A nanobody against a plasmid stabilization protein

The target was a plasmid stabilization protein from Flavobacteriales.

Target sequence: MQIIWSDFAINNLKEIFNYYKTNVSLKIAHAIRKQILEATKQLQRFPESGSPEFYLEELQLNHRYLVINNYKIIYRISENKILINDVFDVRQSPNKMINKRTK

Starting nanobody, numbered sequentially along the chain: QVQLVESGGGLVQAGDSLTLSCAASGRTDLIDVMGWFRQHPGKEREFVASIIEFVEQTYYADSVKGRFTISRDDVKNMVYLQMNSLKPEDTAVYYCAASVDSRYFYIYGPGDYWGQGTQVTVSS

This is the structural model for those sequences.
Amino acid sequence: MQIIWSDFAINNLKEIFNYYKTNVSLKIAHAIRKQILEATKQLQRFPESGSPEFYLEELQLNHRYLVINNYKIIYRISENKILINDVFDVRQSPNKMINKRTK
Amino acid sequence: QVQLVESGGGLVQAGDSLTLSCAASGRTDLIDVMGWFRQHPGKEREFVASIIEFVEQTYYADSVKGRFTISRDDVKNMVYLQMNSLKPEDTAVYYCAASVDSRYFYIYGPGDYWGQGTQVTVSS
Repeated sequence: MQIIWSDFAINNLKEIFNYYKTNVSLKIAHAIRKQILEATKQLQRFPESGSPEFYLEELQLNHRYLVINNYKIIYRISENKILINDVFDVRQSPNKMINKRTK
Repeated sequence: QVQLVESGGGLVQAGDSLTLSCAASGRTDLIDVMGWFRQHPGKEREFVASIIEFVEQTYYADSVKGRFTISRDDVKNMVYLQMNSLKPEDTAVYYCAASVDSRYFYIYGPGDYWGQGTQVTVSS
């Protein structure tokens, strides 16, 4: 099953990466990026291993999520593909992430 | 400001495997996507495979799906093309290419960077 990242999810991961690159180190930024990528690769074998995302239930697209450390990965399964819709720090407001997306 | 150098080409028999390598240097921080194109004698360059660097998302031409695998080494700034089950029709000059914008993945487009090419010859 192929993994496809939305532009929004890629940009959010870049923002997480750049935050740690600037405030901690490049080494830590890459480690966090790799942890998130490895978590998404596990979905290729176990696509339903995430939990249903009730926060997006009204969209009726069967969104699911994984949590890794402080990060939530929003995904859904469609046409034998895994679509990565969002990645964000769970310590951030979901409304703040939505506002960045609409700008 | 980006330099791309291919290696690993050569002469092989049908059914053999071969790995191409592409080393990137210079302003590699500008690169969003890297990939491989090939040019058959007397034809235009055609897309083979690509990888979006940051999320390691891969794409393949239909003619190579299941036989070719693109991969990346973050530490060495290397991209590889593993070519399995080679056929005589895979004979071409293989070019490494890079672009600064993955949204418009037509490596033929403006601002693309290209290597000089490596010959792959597959005999019957």

All structures and binding effects were predicted by computation, not measured.

The first mutant carried F54I/Q57E in the binder's CDR2. F54 had rested against target L13, K14, F17 and R33, with a backbone hydrogen bond to R33, while Q57 had touched target I4 and hydrogen-bonded to the backbone of target W5. According to the structural model, the pair decreased binding, and it was dropped. The mutant could not be placed reliably, and neither edit could be blamed alone.

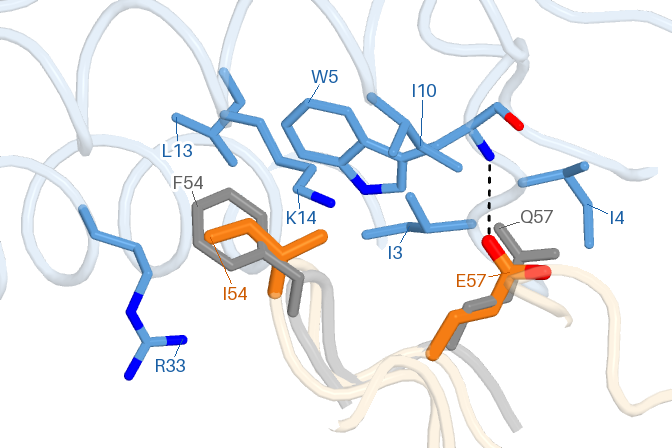
F54I/Q57E near target I4, W5, L13, K14 and R33, with old side chains gray, new ones orange and target residues blue. In every panel, a dashed line is a polar contact in that particular model; the text counts only contacts that most of the models share.

E53L replaced a CDR2 glutamate that had made a backbone hydrogen bond to target R33. With this edit in place, the binder was predicted to outbind the starting design, and it became the parent sequence for further edits. The leucine only grazed R33, so the contacts did not explain the gain.

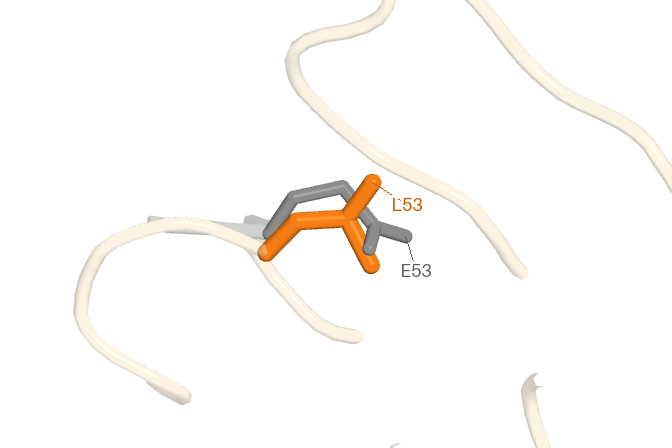
E53L, with no target residue close enough to draw.

L53Q/F54K changed both that leucine and the phenylalanine lying against target L13, K14, F17 and R33. The modelled interaction was far weaker than that of the parent sequence, which was retained. No dependable binding geometry emerged. A charge at the largely nonpolar site of binder residue 54 may have been costly, although the edits were not separated.

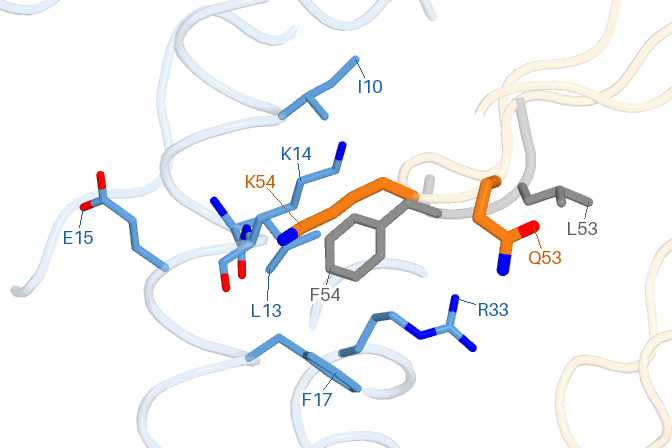
L53Q/F54K laid onto the parent's pose, near target L13, K14, F17 and R33.

V55T altered a CDR2 valine that had packed against target W5 and I10. In the model, the edit greatly decreased binding, and valine stayed. The mutant's position on the target was uncertain. Threonine has nearly the shape of valine but trades a methyl for a hydroxyl, suggesting that this hydrophobic patch tolerated polarity poorly.

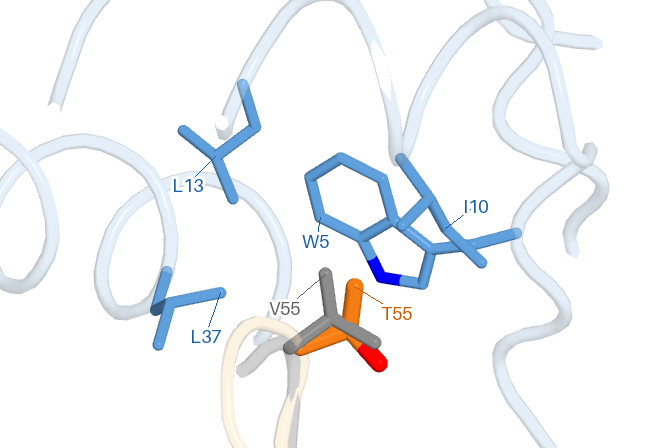
V55T beside target W5, I10, L13 and L37.

L53D put aspartate where the binder's leucine had brushed target R33. The mutant was predicted to match the parent sequence, and leucine was kept. Aspartate also scarcely reached R33. Elsewhere, packing was gained on target W5, I10 and K34, while contact with I4 and hydrogen bonds to Q2 and W5 were lost. The tie argued against charge removal as the reason for the earlier gain from E53L.

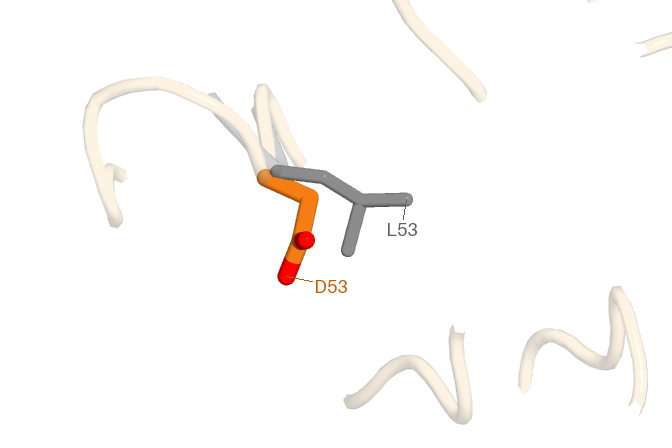
L53D, with no target residue near enough to show.

F54Y added a hydroxyl to the binder ring that touched target L13, K14, F17 and R33. Carrying it, the binder formed a weaker computed interaction than the parent sequence, and the edit was discarded. Tyrosine kept the backbone hydrogen bond but packed only on K14 and F17. Contacts appeared elsewhere with target I10 and H30, and the bond to target Q2 vanished. The longer, more polar ring probably sat less well near L13.

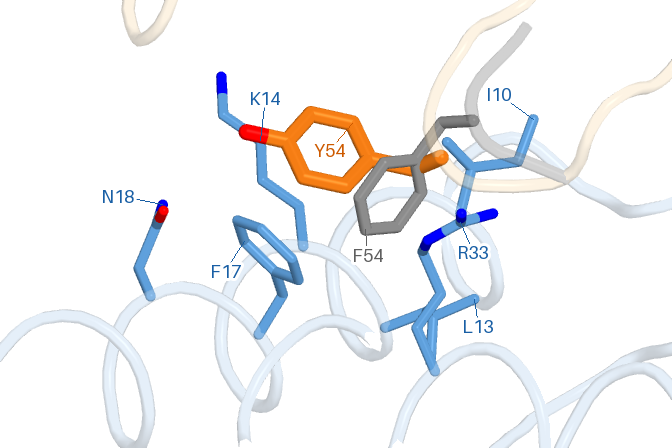
F54Y among target L13, K14, F17, N18 and R33.

V55M lengthened the binder side chain facing target W5 and I10. The model indicated a large decrease in binding, so the parent sequence stood. No credible complex was obtained. Since methionine is also nonpolar, the site seemed to select for size and shape as well as hydrophobicity.

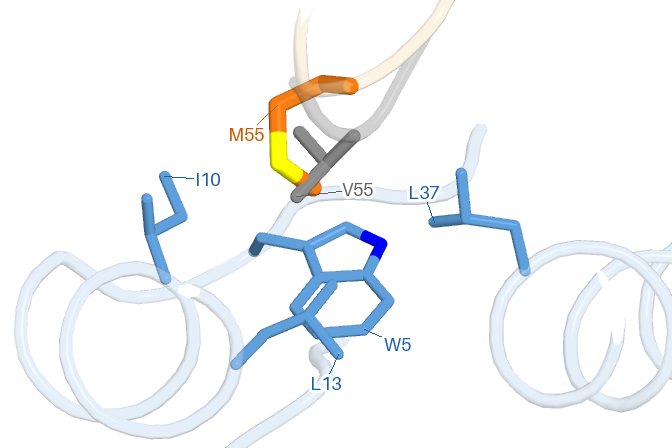
V55M beside target W5, I10, L13 and L37.

R103N replaced a CDR3 arginine in marginal contact with target D7. With asparagine in place, the binder was expected to equal the parent sequence, and the edit was not adopted. The pose shifted, leaving the asparagine just within reach of target K14. CDR2 gained packing on target W5 and I10 but gave up contacts with F17 and R33, changes that may have cancelled out.

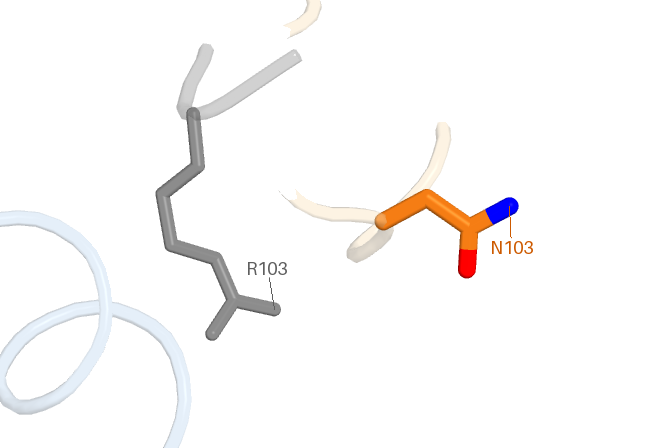
R103N, with the old binder laid onto the new pose and no target residue close enough to draw.

F54D exchanged the binder's ring against target L13, K14, F17 and R33 for a short carboxylate. The predicted interaction was far weaker than that of the parent sequence, and phenylalanine remained. The mutant could not be positioned with confidence. Despite the nearby positive charges, this site apparently favored nonpolar packing, to which lysine and arginine can contribute their hydrocarbon stems.

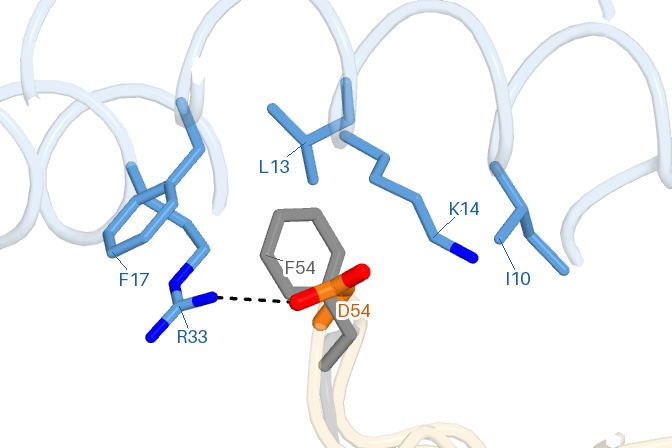
F54D among target L13, K14, F17 and R33.

Q57R changed the binder glutamine that lay on target I4 and bonded to the backbone of target W5. According to the model, binding fell sharply, and the edit was rejected. No reliable arrangement was found. A longer, charged side chain may have been unable to meet the target strand as glutamine had.

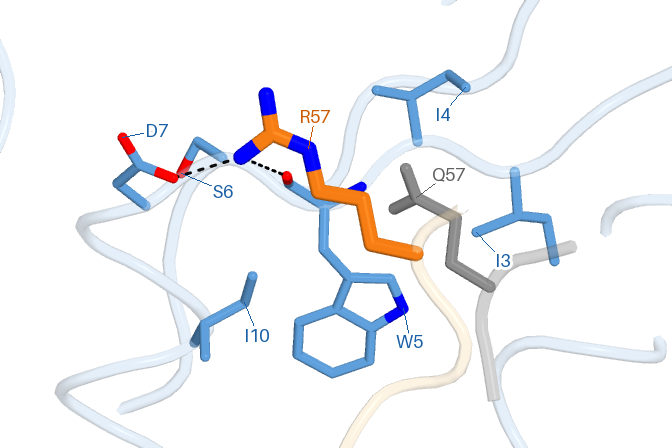
Q57R near target I3, I4, W5 and D7.

V55E introduced an acid where the binder's valine met target W5 and I10. This mutant was predicted to underperform the parent sequence by a wide margin and was set aside. Its contacts could not be established, but stripping water from a carboxylate against a hydrophobic surface was a likely penalty.

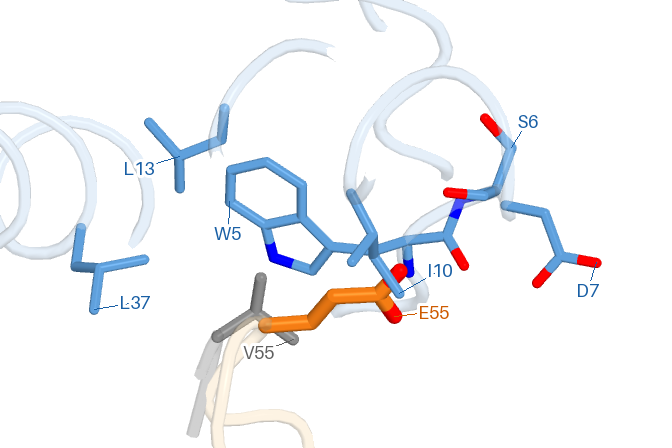
V55E laid onto the parent's pose, near target W5, I10, L13 and L37.

S102Y enlarged a CDR3 serine that had no consistent contact with the target. Carrying it, the binder formed a stronger modelled interaction than the parent sequence, and the edit was carried forward alongside E53L. Tyrosine hydrogen-bonded to target D7 and packed against target I10. Its reach, with a ring for packing and a hydroxyl for bonding, probably let it use both neighbors on the helix.

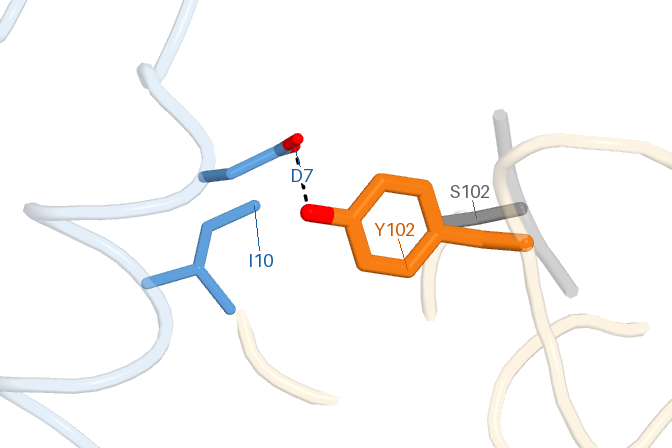
S102Y beside target D7 and I10.

D32P replaced a CDR1 aspartate that had formed a salt bridge with target K14. In the structural model, the edit decreased binding, and it was not kept. Proline made no lasting target contact. Either the missing bridge or proline's constraint on the backbone could have been responsible, and this mutant alone could not distinguish them.

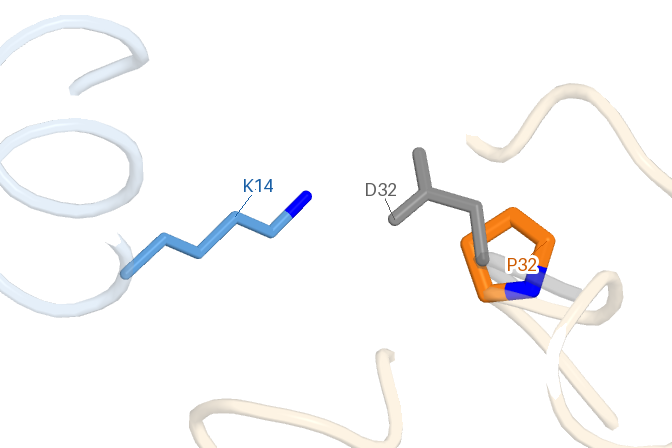
D32P near target K14.

D32S exchanged the same partner of target K14 for a small polar residue. With serine in place, the binder was predicted to match the parent sequence, which kept its aspartate. Serine also lacked a stable target contact. The salt bridge therefore seemed dispensable, and the cost of proline more likely arose from its effect on the backbone.

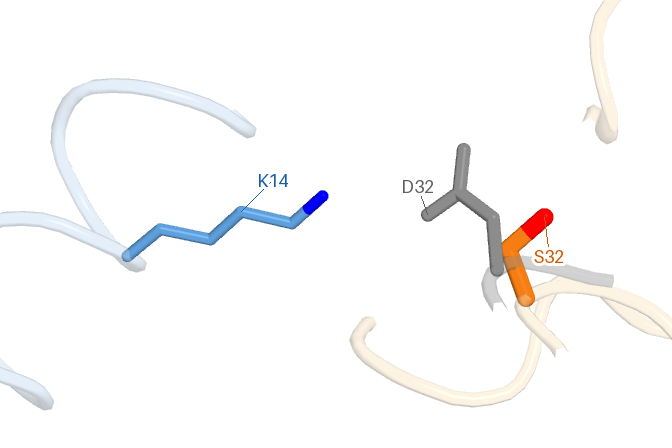
D32S near target K14.

L30S/F54I combined an edit at a CDR1 leucine that had no persistent target contact with one at the phenylalanine against target L13, K14, F17 and R33. The computed interaction was stronger than that of the parent sequence, and both edits were adopted. Serine likewise stayed off the target, while isoleucine preserved the ring's packing partners and the backbone bond to R33. Binder framework residue D74 gained packing and a hydrogen bond with target H30. Neither edit could be credited alone, but an aromatic ring was evidently unnecessary. This cast suspicion on Q57E in the first mutant, though the surrounding sequence differed.

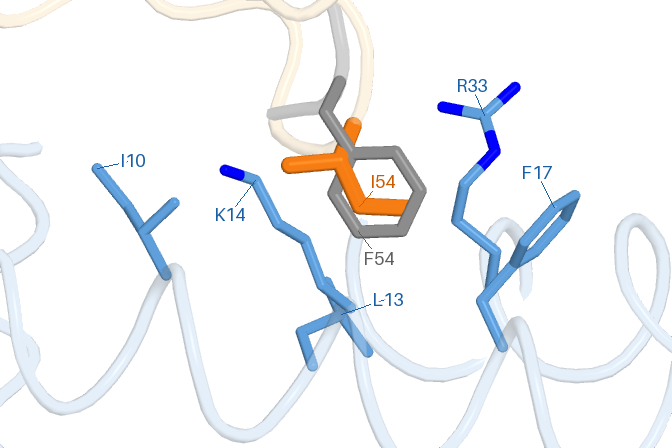
F54I among target L13, K14, F17 and R33.

V55I added one carbon to the binder side chain on target W5 and I10. The model showed decreased binding, and valine was retained. Isoleucine kept both contacts and also reached target L37, but binder Q57 lost its hydrogen bond to the target W5 backbone. The extra bulk may have nudged CDR2 away from the strand, costing more than the new packing returned.

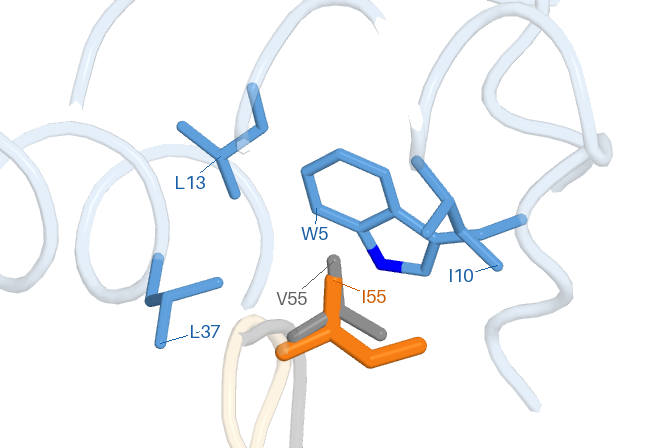
V55I beside target W5, I10, L13 and L37.

Y102P replaced the binder tyrosine that engaged target D7 and I10. The mutant was expected to underperform the parent sequence, so tyrosine stayed. Proline held no regular contact with the target, and the hydrogen bond from binder D74 to target H30 became a backbone one. Losing the tyrosine's contacts was the simplest explanation, perhaps compounded by a stiffer loop.

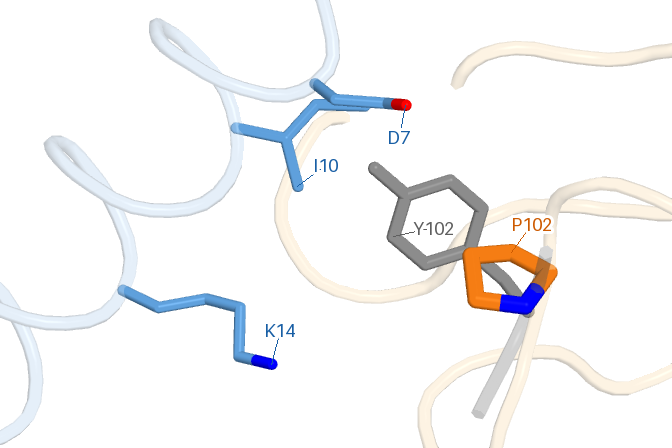
Y102P near target D7, I10 and K14.

D32F placed an aromatic ring where the binder's aspartate had paired with target K14. The predicted interaction was far weaker than that of the parent sequence, and the edit was dropped. No trustworthy pose resulted. Because serine had been tolerated, the ring's bulk or hydrophobicity was a likelier cause than the loss of charge.

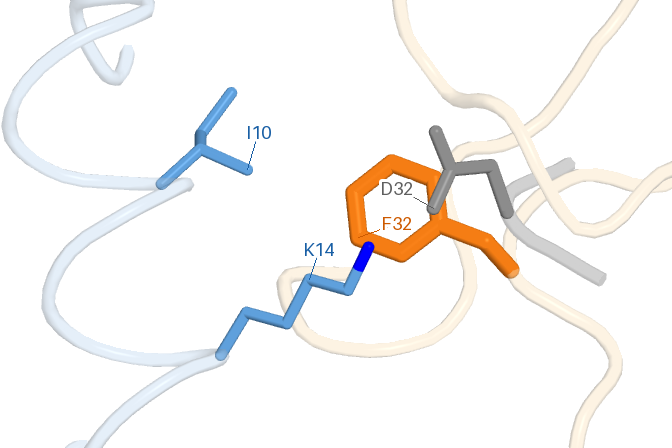
D32F near target I10 and K14.

The best design overall carried L30S/E53L/F54I/S102Y. It was predicted to bind far better than the starting nanobody, with moderate confidence in the modelled interface.

Final sequence: QVQLVESGGGLVQAGDSLTLSCAASGRTDSIDVMGWFRQHPGKEREFVASIILIVEQTYYADSVKGRFTISRDDVKNMVYLQMNSLKPEDTAVYYCAASVDYRYFYIYGPGDYWGQGTQVTVSS

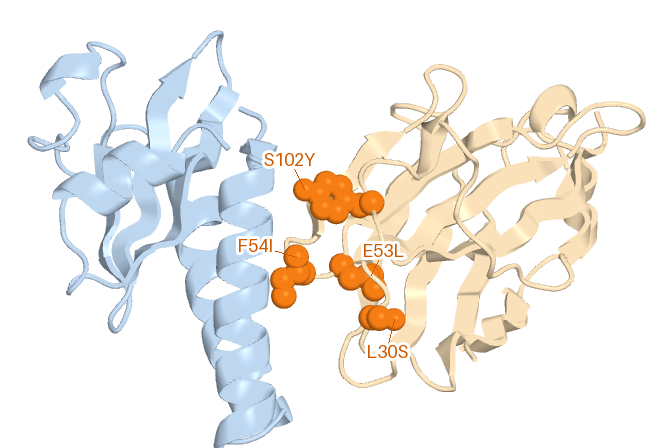
The final complex, with the target pale blue, the binder pale orange and the side chains of L30S/E53L/F54I/S102Y as orange spheres.

For this target, the predictions favored a binder centered on CDR2. Position 54 called for a nonpolar side chain, isoleucine or phenylalanine, against target L13, K14, F17 and R33. Position 55 called for a compact valine on target W5 and I10, and position 57 for a glutamine bonded to the W5 backbone. In CDR3, tyrosine at 102 extended the interface across target D7 and I10.

Around this core, binder acids met target bases: D29 with K21, D32 with K14, E56 with R33, and D74 with R33 and K34. Only D32 was varied, and serine served about as well. The predictions disfavored charge or a hydroxyl at binder positions 54 and 55, extra bulk at 55, arginine and possibly glutamate at 57, proline at 32 or 102, and phenylalanine at 32.